An isoleucine on the face of a helix sits at the centre of this site, with greasy neighbours around it and charged residues at the rim. The target is an acyl carrier protein from Bacillus, and the binder is a nanobody, numbered sequentially along its chain. All structures and outcomes here are computed, so any effect on binding is a prediction rather than a measurement.

Target sequence: MEDSLSKAVLDIISSFDGVNIGSEQVDFNKQLINYGVDSITFIKIIVKIENEFKIEIDDSVLNQNSLSTIQNIVKYLKNNVHEGRI

Starting nanobody: QVQLQESGGGLVQAGGSLRLSCAASAAISSFGFVGWYRQAPGKERAAAAAATSGGLAAAADSVKGRFTISRDNAKNTVYLQMNSLKPEDTAVYYCAAVRASGGYTEYWGQGTQVTVSS

In silico complex, binder last:
Amino acid sequence: MEDSLSKAVLDIISSFDGVNIGSEQVDFNKQLINYGVDSITFIKIIVKIENEFKIEIDDSVLNQNSLSTIQNIVKYLKNNVHEGRI
Amino acid sequence: QVQLQESGGGLVQAGGSLRLSCAASAAISSFGFVGWYRQAPGKERAAAAAATSGGLAAAADSVKGRFTISRDNAKNTVYLQMNSLKPEDTAVYYCAAVRASGGYTEYWGQGTQVTVSS
């Protein structure tokens, strides 16, 4: 069951050049680097997420490498965005 | 409306260093993202280094450990320190920035040439 938050995160991530998530079943637990997300693309993803969801992700969270998978990002947003519908 | 201007490029021998500067016409504290991109002849533009307003910084794997991005909010300037330069680093280097609010609008400089001789 795909929710609107997961779809929004996927759309953001796949919008960047060099990212290859593919059209088949997406593994939300696969490391983003294995989809072509290098460290700079990761920063761009974070900035776009902060802009789209109107949040500021604390750099202690970013420095812990705790947002290294699609699932980790979706979970973080569920816990840190109050509306739940984006 | 935001103007970005790069400087500090030039010719350097392999193993040398350069520091690129990017002066902004708006307060760089208003940017959620600042970055340096490069375009080698016949290649697509690729990111070299980037930083968030919160202090997270990263460099491309090909330059990790050699290039360091920094910013000086008081001078409205973004820097790229480039050490241990290689001929493969020869490219036009562009400064880029995204405002922290008001949508995802990217601003770009005109570029500065870096040439590394062997």
């Amino acid at each position: 069951m795909e929710d609107s938050l997961s779809k929004a995160v996927l759309d953001i991530i796949s919008s960047f050049d060099g990212v290859n998530i593919g059209s088949e079943q997406v593994d939300f637990n696969k490391q983003l680097i294995n989809y072509g997300v290098d460290s700079i693309t990761f920063i761009k993803i974070i900035v776009k997420i902060e802009n789209e969801f109107k949040i500021e992700i604390d750099d202690s969270v970013l420095n812990q490498n705790s947002l290294s998978t699609i699932q980790n990002i979706v979970k973080y947003l569920k816990n840190n965005v109050h509306e739940g519908r984006i | 409306q935001v103007q970005l201007q790069e400087s500090g490029g030039g010719l350097v021998q392999a193993g040398g260093s350069l520091r690129l500067s990017c002066a902004a016409s708006a307060a760089i504290s208003s940017f959620g993202f600042v970055g340096w991109y490069r375009q080698a002849p016949g290649k697509e533009r690729a990111a070299a280094a980037a930083a968030t307003s919160g202090g997270l910084a990263a460099a491309a794997d090909s330059v990790k450990g050699r290039f360091t991005i920094s910013r000086d909010n008081a001078k409205n300037t973004v820097y790229l320190q480039m050490n241990s330069l290689k001929p493969e680093d020869t490219a036009v280097y562009y400064c880029a920035a995204v405002r922290a609010s008001g949508g995802y609008t990217e601003y770009w400089g005109q570029g500065t040439q870096v040439t590394v001789s062997s």

That isoleucine is the target's Ile43. Each design mutates the running best, initially the starting nanobody, and is compared with it.

## Ala59 and Tyr104

What do A59I in CDR2 and Y104L in CDR3 do together? Ala59 hydrogen-bonds through its backbone to target Ser39, and Tyr104 rests against target Phe16 and Lys48.

The modelled interface deteriorates, and the pair is dropped. No reliable pose emerges. Leucine may cover less surface than the ring, but either mutation could be responsible.

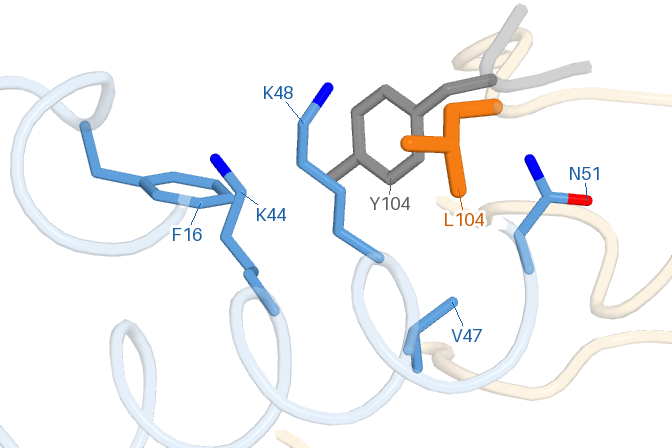
Y104L, with the old side chain gray, the new one orange, and target residues including Phe16 and Lys48 blue. These views use one predicted model apiece and draw its polar contacts as dashes; only those that persist from model to model count as bonds in the text.

## Phe33

Does a hydroxyl matter in CDR1? F33Y alters a ring lying on target Ile43, Lys44 and Val47.

The modelled interface holds steady, so the running best stands. Tyrosine keeps the same partners, suggesting that the shared ring does the work.

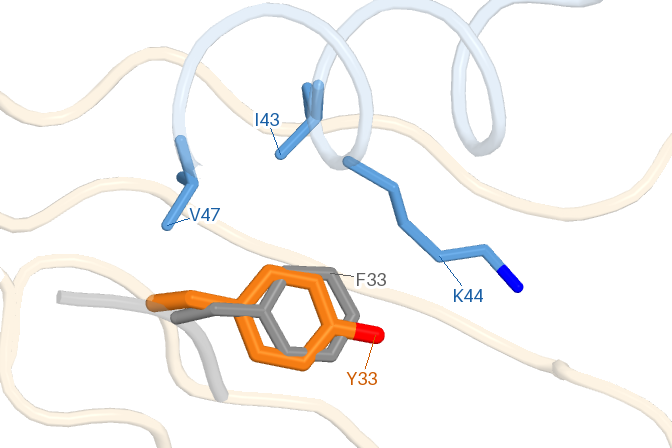
F33Y beside target Ile43, Lys44 and Val47.

## Ser101

What follows from S101T, which adds a methyl to a CDR3 residue that only grazes target Asn51?

The modelled interface is essentially unchanged, and serine stays. Threonine is just as peripheral, which probably explains the indifference.

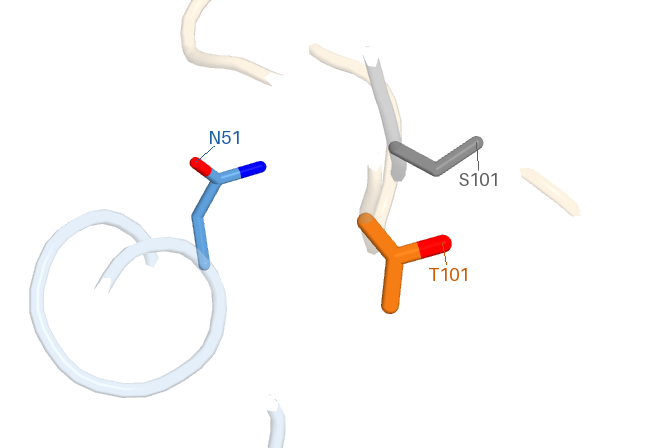
S101T near target Asn51.

## Ala58

How does A58W fare in CDR2, where alanine sits against target Ser39 and Ile43?

The modelled interface deteriorates, and alanine remains. The complex cannot be placed with confidence, possibly because tryptophan is too large for this spot.

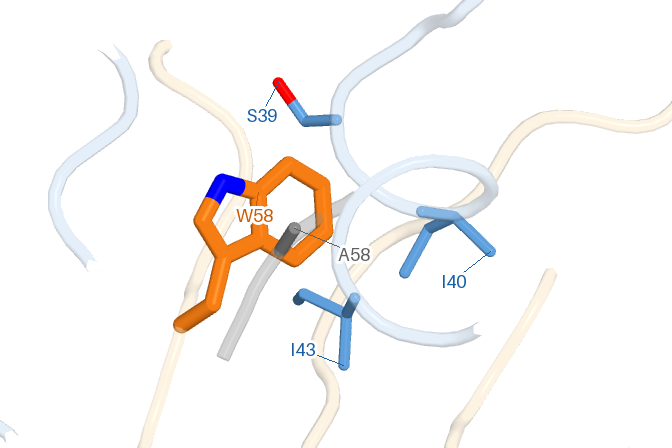
A58W with target Ser39, Ile40 and Ile43.

## Gly54, Ala57 and Arg99

What comes of G54N and A57N in CDR2, with R99G in CDR3? The original residues brush target Asp59, Ile43 and Asn51, respectively.

The modelled interface stays level, and none is kept. Asn54 hydrogen-bonds to the backbone of target Ile57, and the Gly99 backbone to target Asn51. Such bonds may only replace ones made with water.

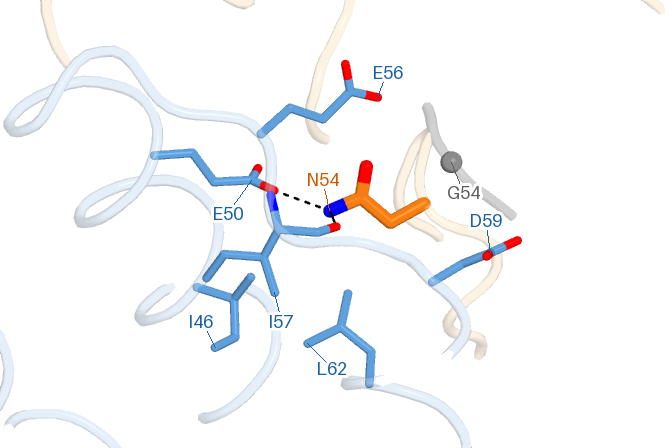
G54N near target Ile57 and Asp59.

## Gly32

What happens when G32F puts a ring on a CDR1 glycine in faint contact with target Val47?

There is no clear change in the modelled interface, and glycine stays. The pose is uncertain, so this says little about where the ring would go.

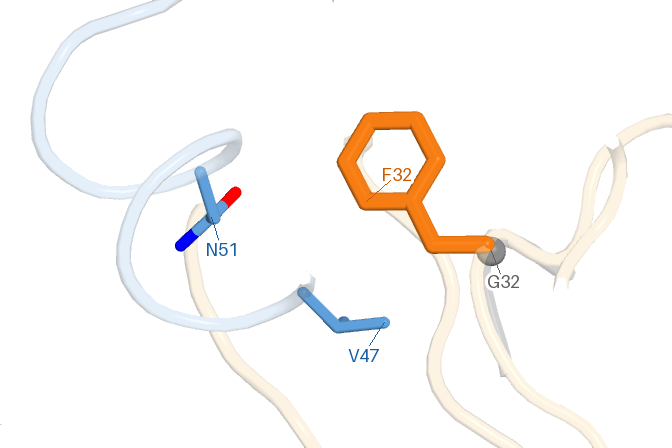
G32F near target Val47 and Asn51.

## Gly103

Does G103Q make a difference, at a CDR3 position that skims target Asn51?

The modelled interface is much the same, and the mutation is set aside. Glutamine finds no lasting partner and probably faces solvent.

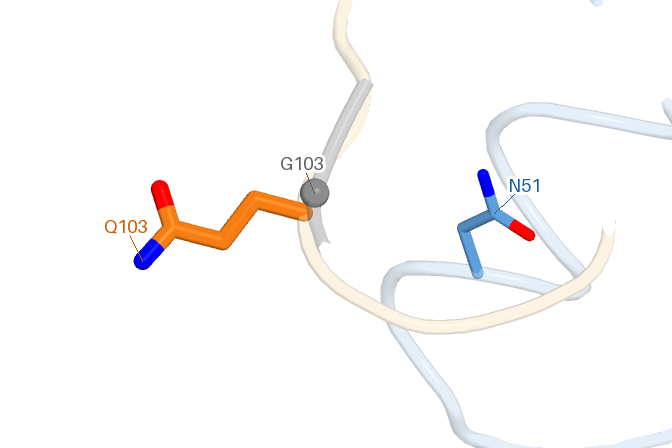
G103Q near target Asn51.

## Arg99

What does R99A do alone, removing a long, charged side chain that hardly meets target Asn51?

Again the modelled interface holds level, leaving the running best in place. Ala99 hydrogen-bonds to Asn51 through its backbone, as glycine does, so the side chain seems to matter little.

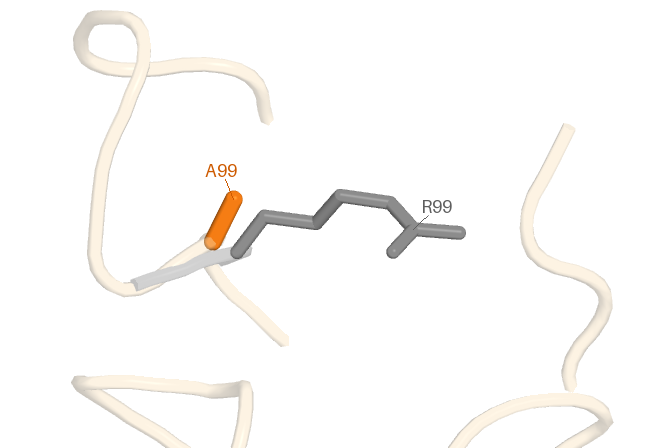
R99A, with no target residue close enough to draw.

## Leu56

How does L56Y fare in CDR2, where leucine packs against target Ile43 and Leu62?

The modelled interface improves, and this design becomes the running best. Tyr56 keeps both partners and also reaches target Phe42 and Asn63. Its broad ring likely covers more of this hydrophobic patch, with a polar tip suited to the edge.

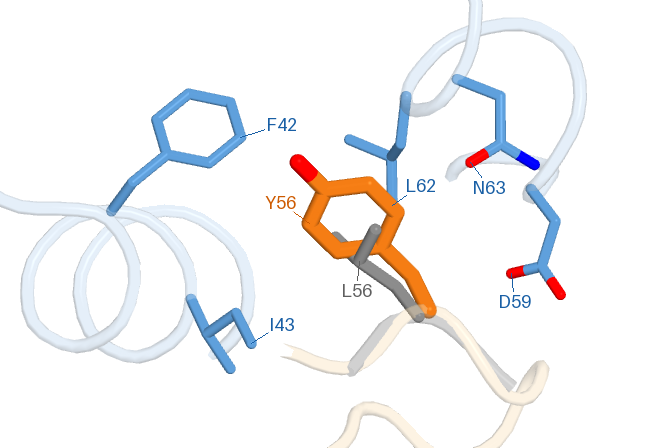
L56Y among target Phe42, Ile43, Leu62 and Asn63.

## Phe33 again

What does F33V do to the contact with target Ile43, Lys44 and Val47?

The modelled interface deteriorates, so phenylalanine stays. Valine no longer reaches Lys44, which forms a salt bridge with binder Glu106 instead. Binder Ala50 also loses target Ile43, and Tyr56 loses target Phe42, suggesting that the ring helps seat its neighbours.

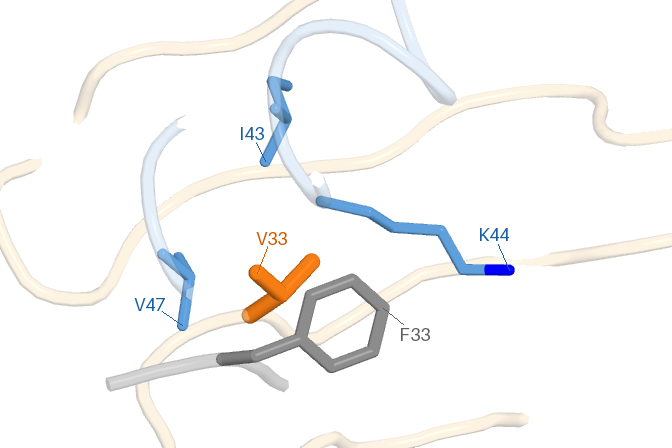
F33V beside target Ile43, Lys44 and Val47.

## Ala51, Tyr56 and Gly102

What is the effect of A51S, Y56Q and G102D? Tyr56 covers target Phe42, Ile43, Leu62 and Asn63, while Ala51 and Gly102 only brush target Ile43 and Asn51, respectively.

The modelled interface deteriorates sharply, and all are discarded. No dependable pose results. Losing the tyrosine ring is a plausible cause, though this design cannot isolate it.

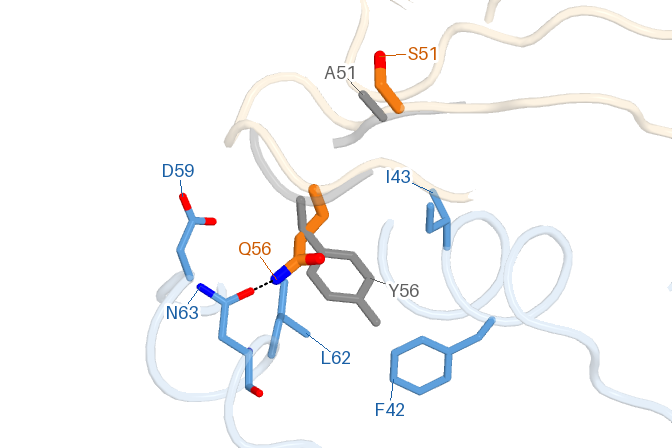
Y56Q, from the design also carrying A51S, near target Phe42, Ile43 and Leu62.

## Gly32 and Thr52

What do G32I and T52K bring? Gly32 grazes target Val47, and Thr52 in CDR2 lies loosely near target Ile43, Val47, Asp59 and Leu62.

The modelled interface improves greatly, and both enter the running best. Ile32 packs against target Val47 and Asn51. Lys52 runs along target Ile46 and Leu62, forms a salt bridge with target Glu50, and hydrogen-bonds to the backbone of target Ile57. A greasy stem with a charged tip seems well matched here, although the credit cannot yet be divided.

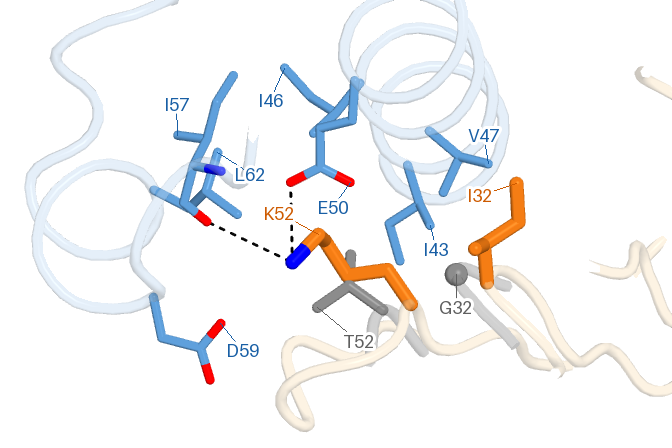
T52K, made with G32I, near target Ile46, Glu50, Ile57 and Leu62.

## Phe33, Ser101 and Tyr104

How do F33Y, S101G and Y104W combine? Phe33 lies on target Ile43, Lys44 and Val47, Ser101 now has no stable partner, and Tyr104 touches target Val47 and Lys48.

The modelled interface improves, and all three are carried forward. Trp104 spans target Phe16, Lys44, Val47 and Lys48, while Tyr33 keeps its partners and Gly101 grazes target Asn51. The larger ring may explain the gain, since F33Y alone was neutral earlier, but it is never tested separately.

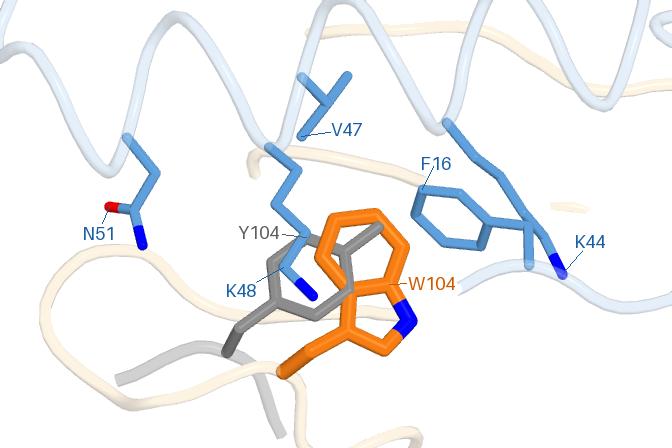
Y104W with target Phe16, Lys44, Val47 and Lys48.

## Ala58 and Trp104

What about A58H with W104R? Ala58 touches target Ser39, and Trp104 covers target Phe16, Lys44, Val47 and Lys48.

The modelled interface deteriorates badly, and neither is kept. His58 contacts target Ser39 and Ile43. Arg104 gains a salt bridge to target Glu52, but of the ring's partners it retains only Lys48, a like charge. Lost packing and repulsion probably hurt, and histidine may add crowding.

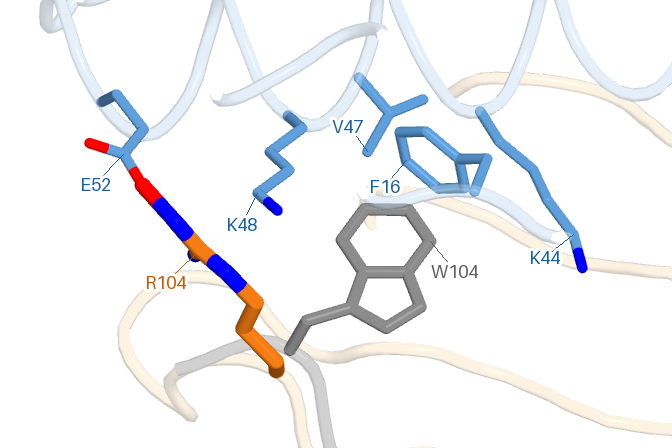
W104R among target Phe16, Lys48 and Glu52.

## Ile32

What happens when I32G restores glycine, removing a side chain packed against target Val47 and Asn51?

The modelled interface improves, giving a new running best. Gly32 hardly touches Val47, while the backbone of binder Arg99 gains a hydrogen bond to Asn51. Glycine may let the loops settle, though the contacts do not fully explain the result. It also suggests that Lys52 drove the earlier joint gain.

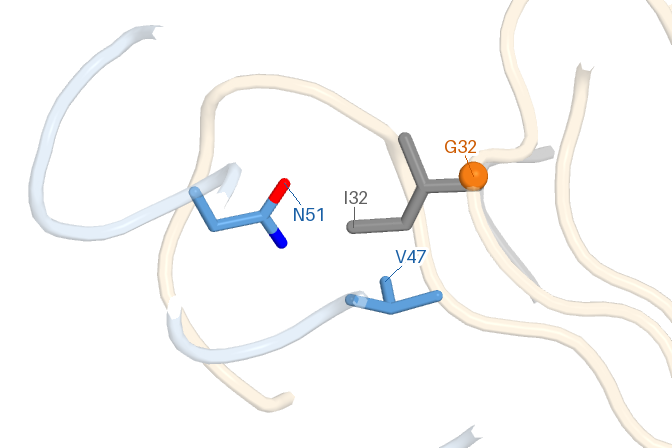
I32G near target Val47 and Asn51.

## Tyr33, Gly55 and Tyr56

How do Y33T, G55L and Y56L fare? Tyr33 lies on target Ile43, Lys44 and Val47, and Gly55 skims target Asp59. Tyr56 covers the target's Phe42 and Leu62 patch and hydrogen-bonds to Asp59 through the backbone.

The modelled interface deteriorates severely, and the running best stands. No trustworthy pose is found. Removing both rings likely strips away central packing, though the leucine at 55 could contribute.

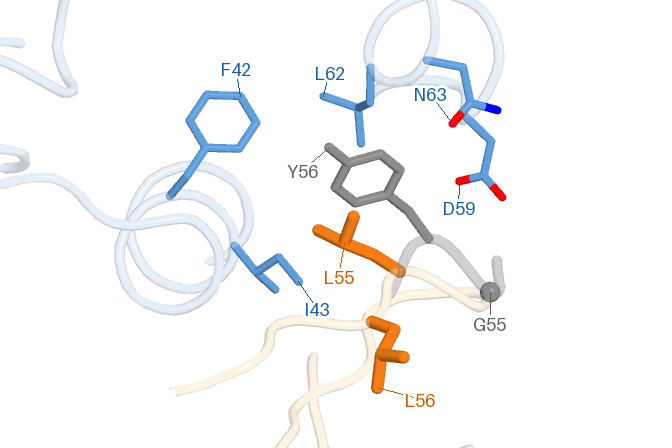
Y56L, made with G55L and laid onto the earlier pose, near target Phe42, Ile43 and Leu62.

## Tyr33, Ser53 and Gly54

What follows from Y33R, S53T and G54P? Tyr33 packs on target Ile43, Lys44 and Val47, while both CDR2 residues lightly touch target Asp59.

The modelled interface deteriorates steeply, so these are dropped, and the pose is unresolved. Arginine could be repelled by Lys44, or proline could distort the loop.

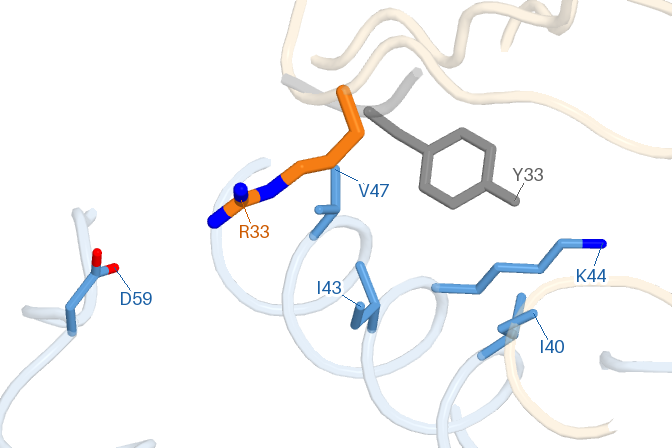
Y33R laid onto the earlier pose, near target Ile43, Lys44 and Val47.

## Tyr56

What does Y56I do alone? The tyrosine contacts target Phe42, Ile43, Leu62 and Asn63, with a backbone hydrogen bond to target Asp59.

The modelled interface deteriorates greatly, and tyrosine stays. Isoleucine keeps Ile43, Leu62 and the hydrogen bond, and packs on Asp59, but misses Phe42 and Asn63. As with leucine, hydrophobicity without the ring's reach appears insufficient.

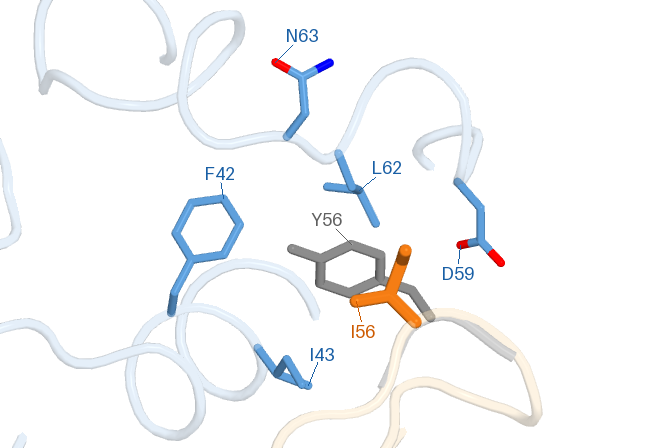
Y56I among target Phe42, Ile43, Asp59, Leu62 and Asn63.

## What the target wants

The best design overall is the one produced by I32G. It differs from the start by F33Y, T52K, L56Y, S101G and Y104W, and its confidently modelled interface is far better.

Final nanobody: QVQLQESGGGLVQAGGSLRLSCAASAAISSFGYVGWYRQAPGKERAAAAAAKSGGYAAAADSVKGRFTISRDNAKNTVYLQMNSLKPEDTAVYYCAAVRAGGGWTEYWGQGTQVTVSS

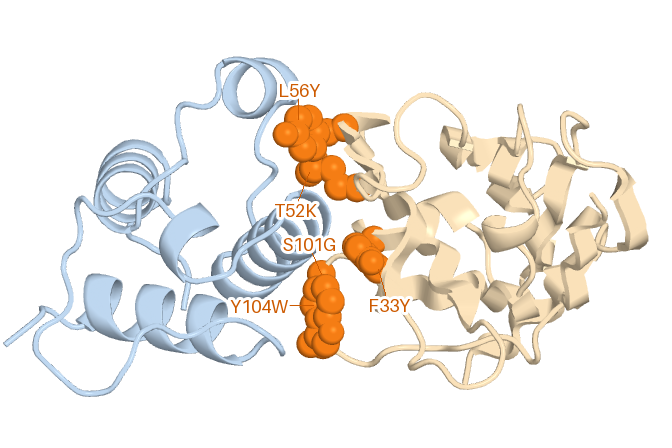
The final complex, with the target pale blue, the binder pale orange, and side chains that differ from the start as orange spheres.

The predictions favor aromatic rings at three binder positions: phenylalanine or tyrosine at 33 over target Ile43, Lys44 and Val47; tyrosine at 56 across target Phe42, Ile43, Leu62 and Asn63; and a large ring, tryptophan in the best design, at 104 against target Phe16 and Lys48. They also favor lysine at 52, reaching past target Ile46 to Glu50.

Binder positions 32 and 58 appear best kept small, and CDR3 meets target Asn51 mainly through its backbone. In the framework, Tyr37 hydrogen-bonds to target Lys44 and Ala47 packs on target Ile40, though neither is varied. The predictions argue against shrinking the rings, crowding position 58 and, less certainly, placing positive charge beside the target's Lys44 and Lys48.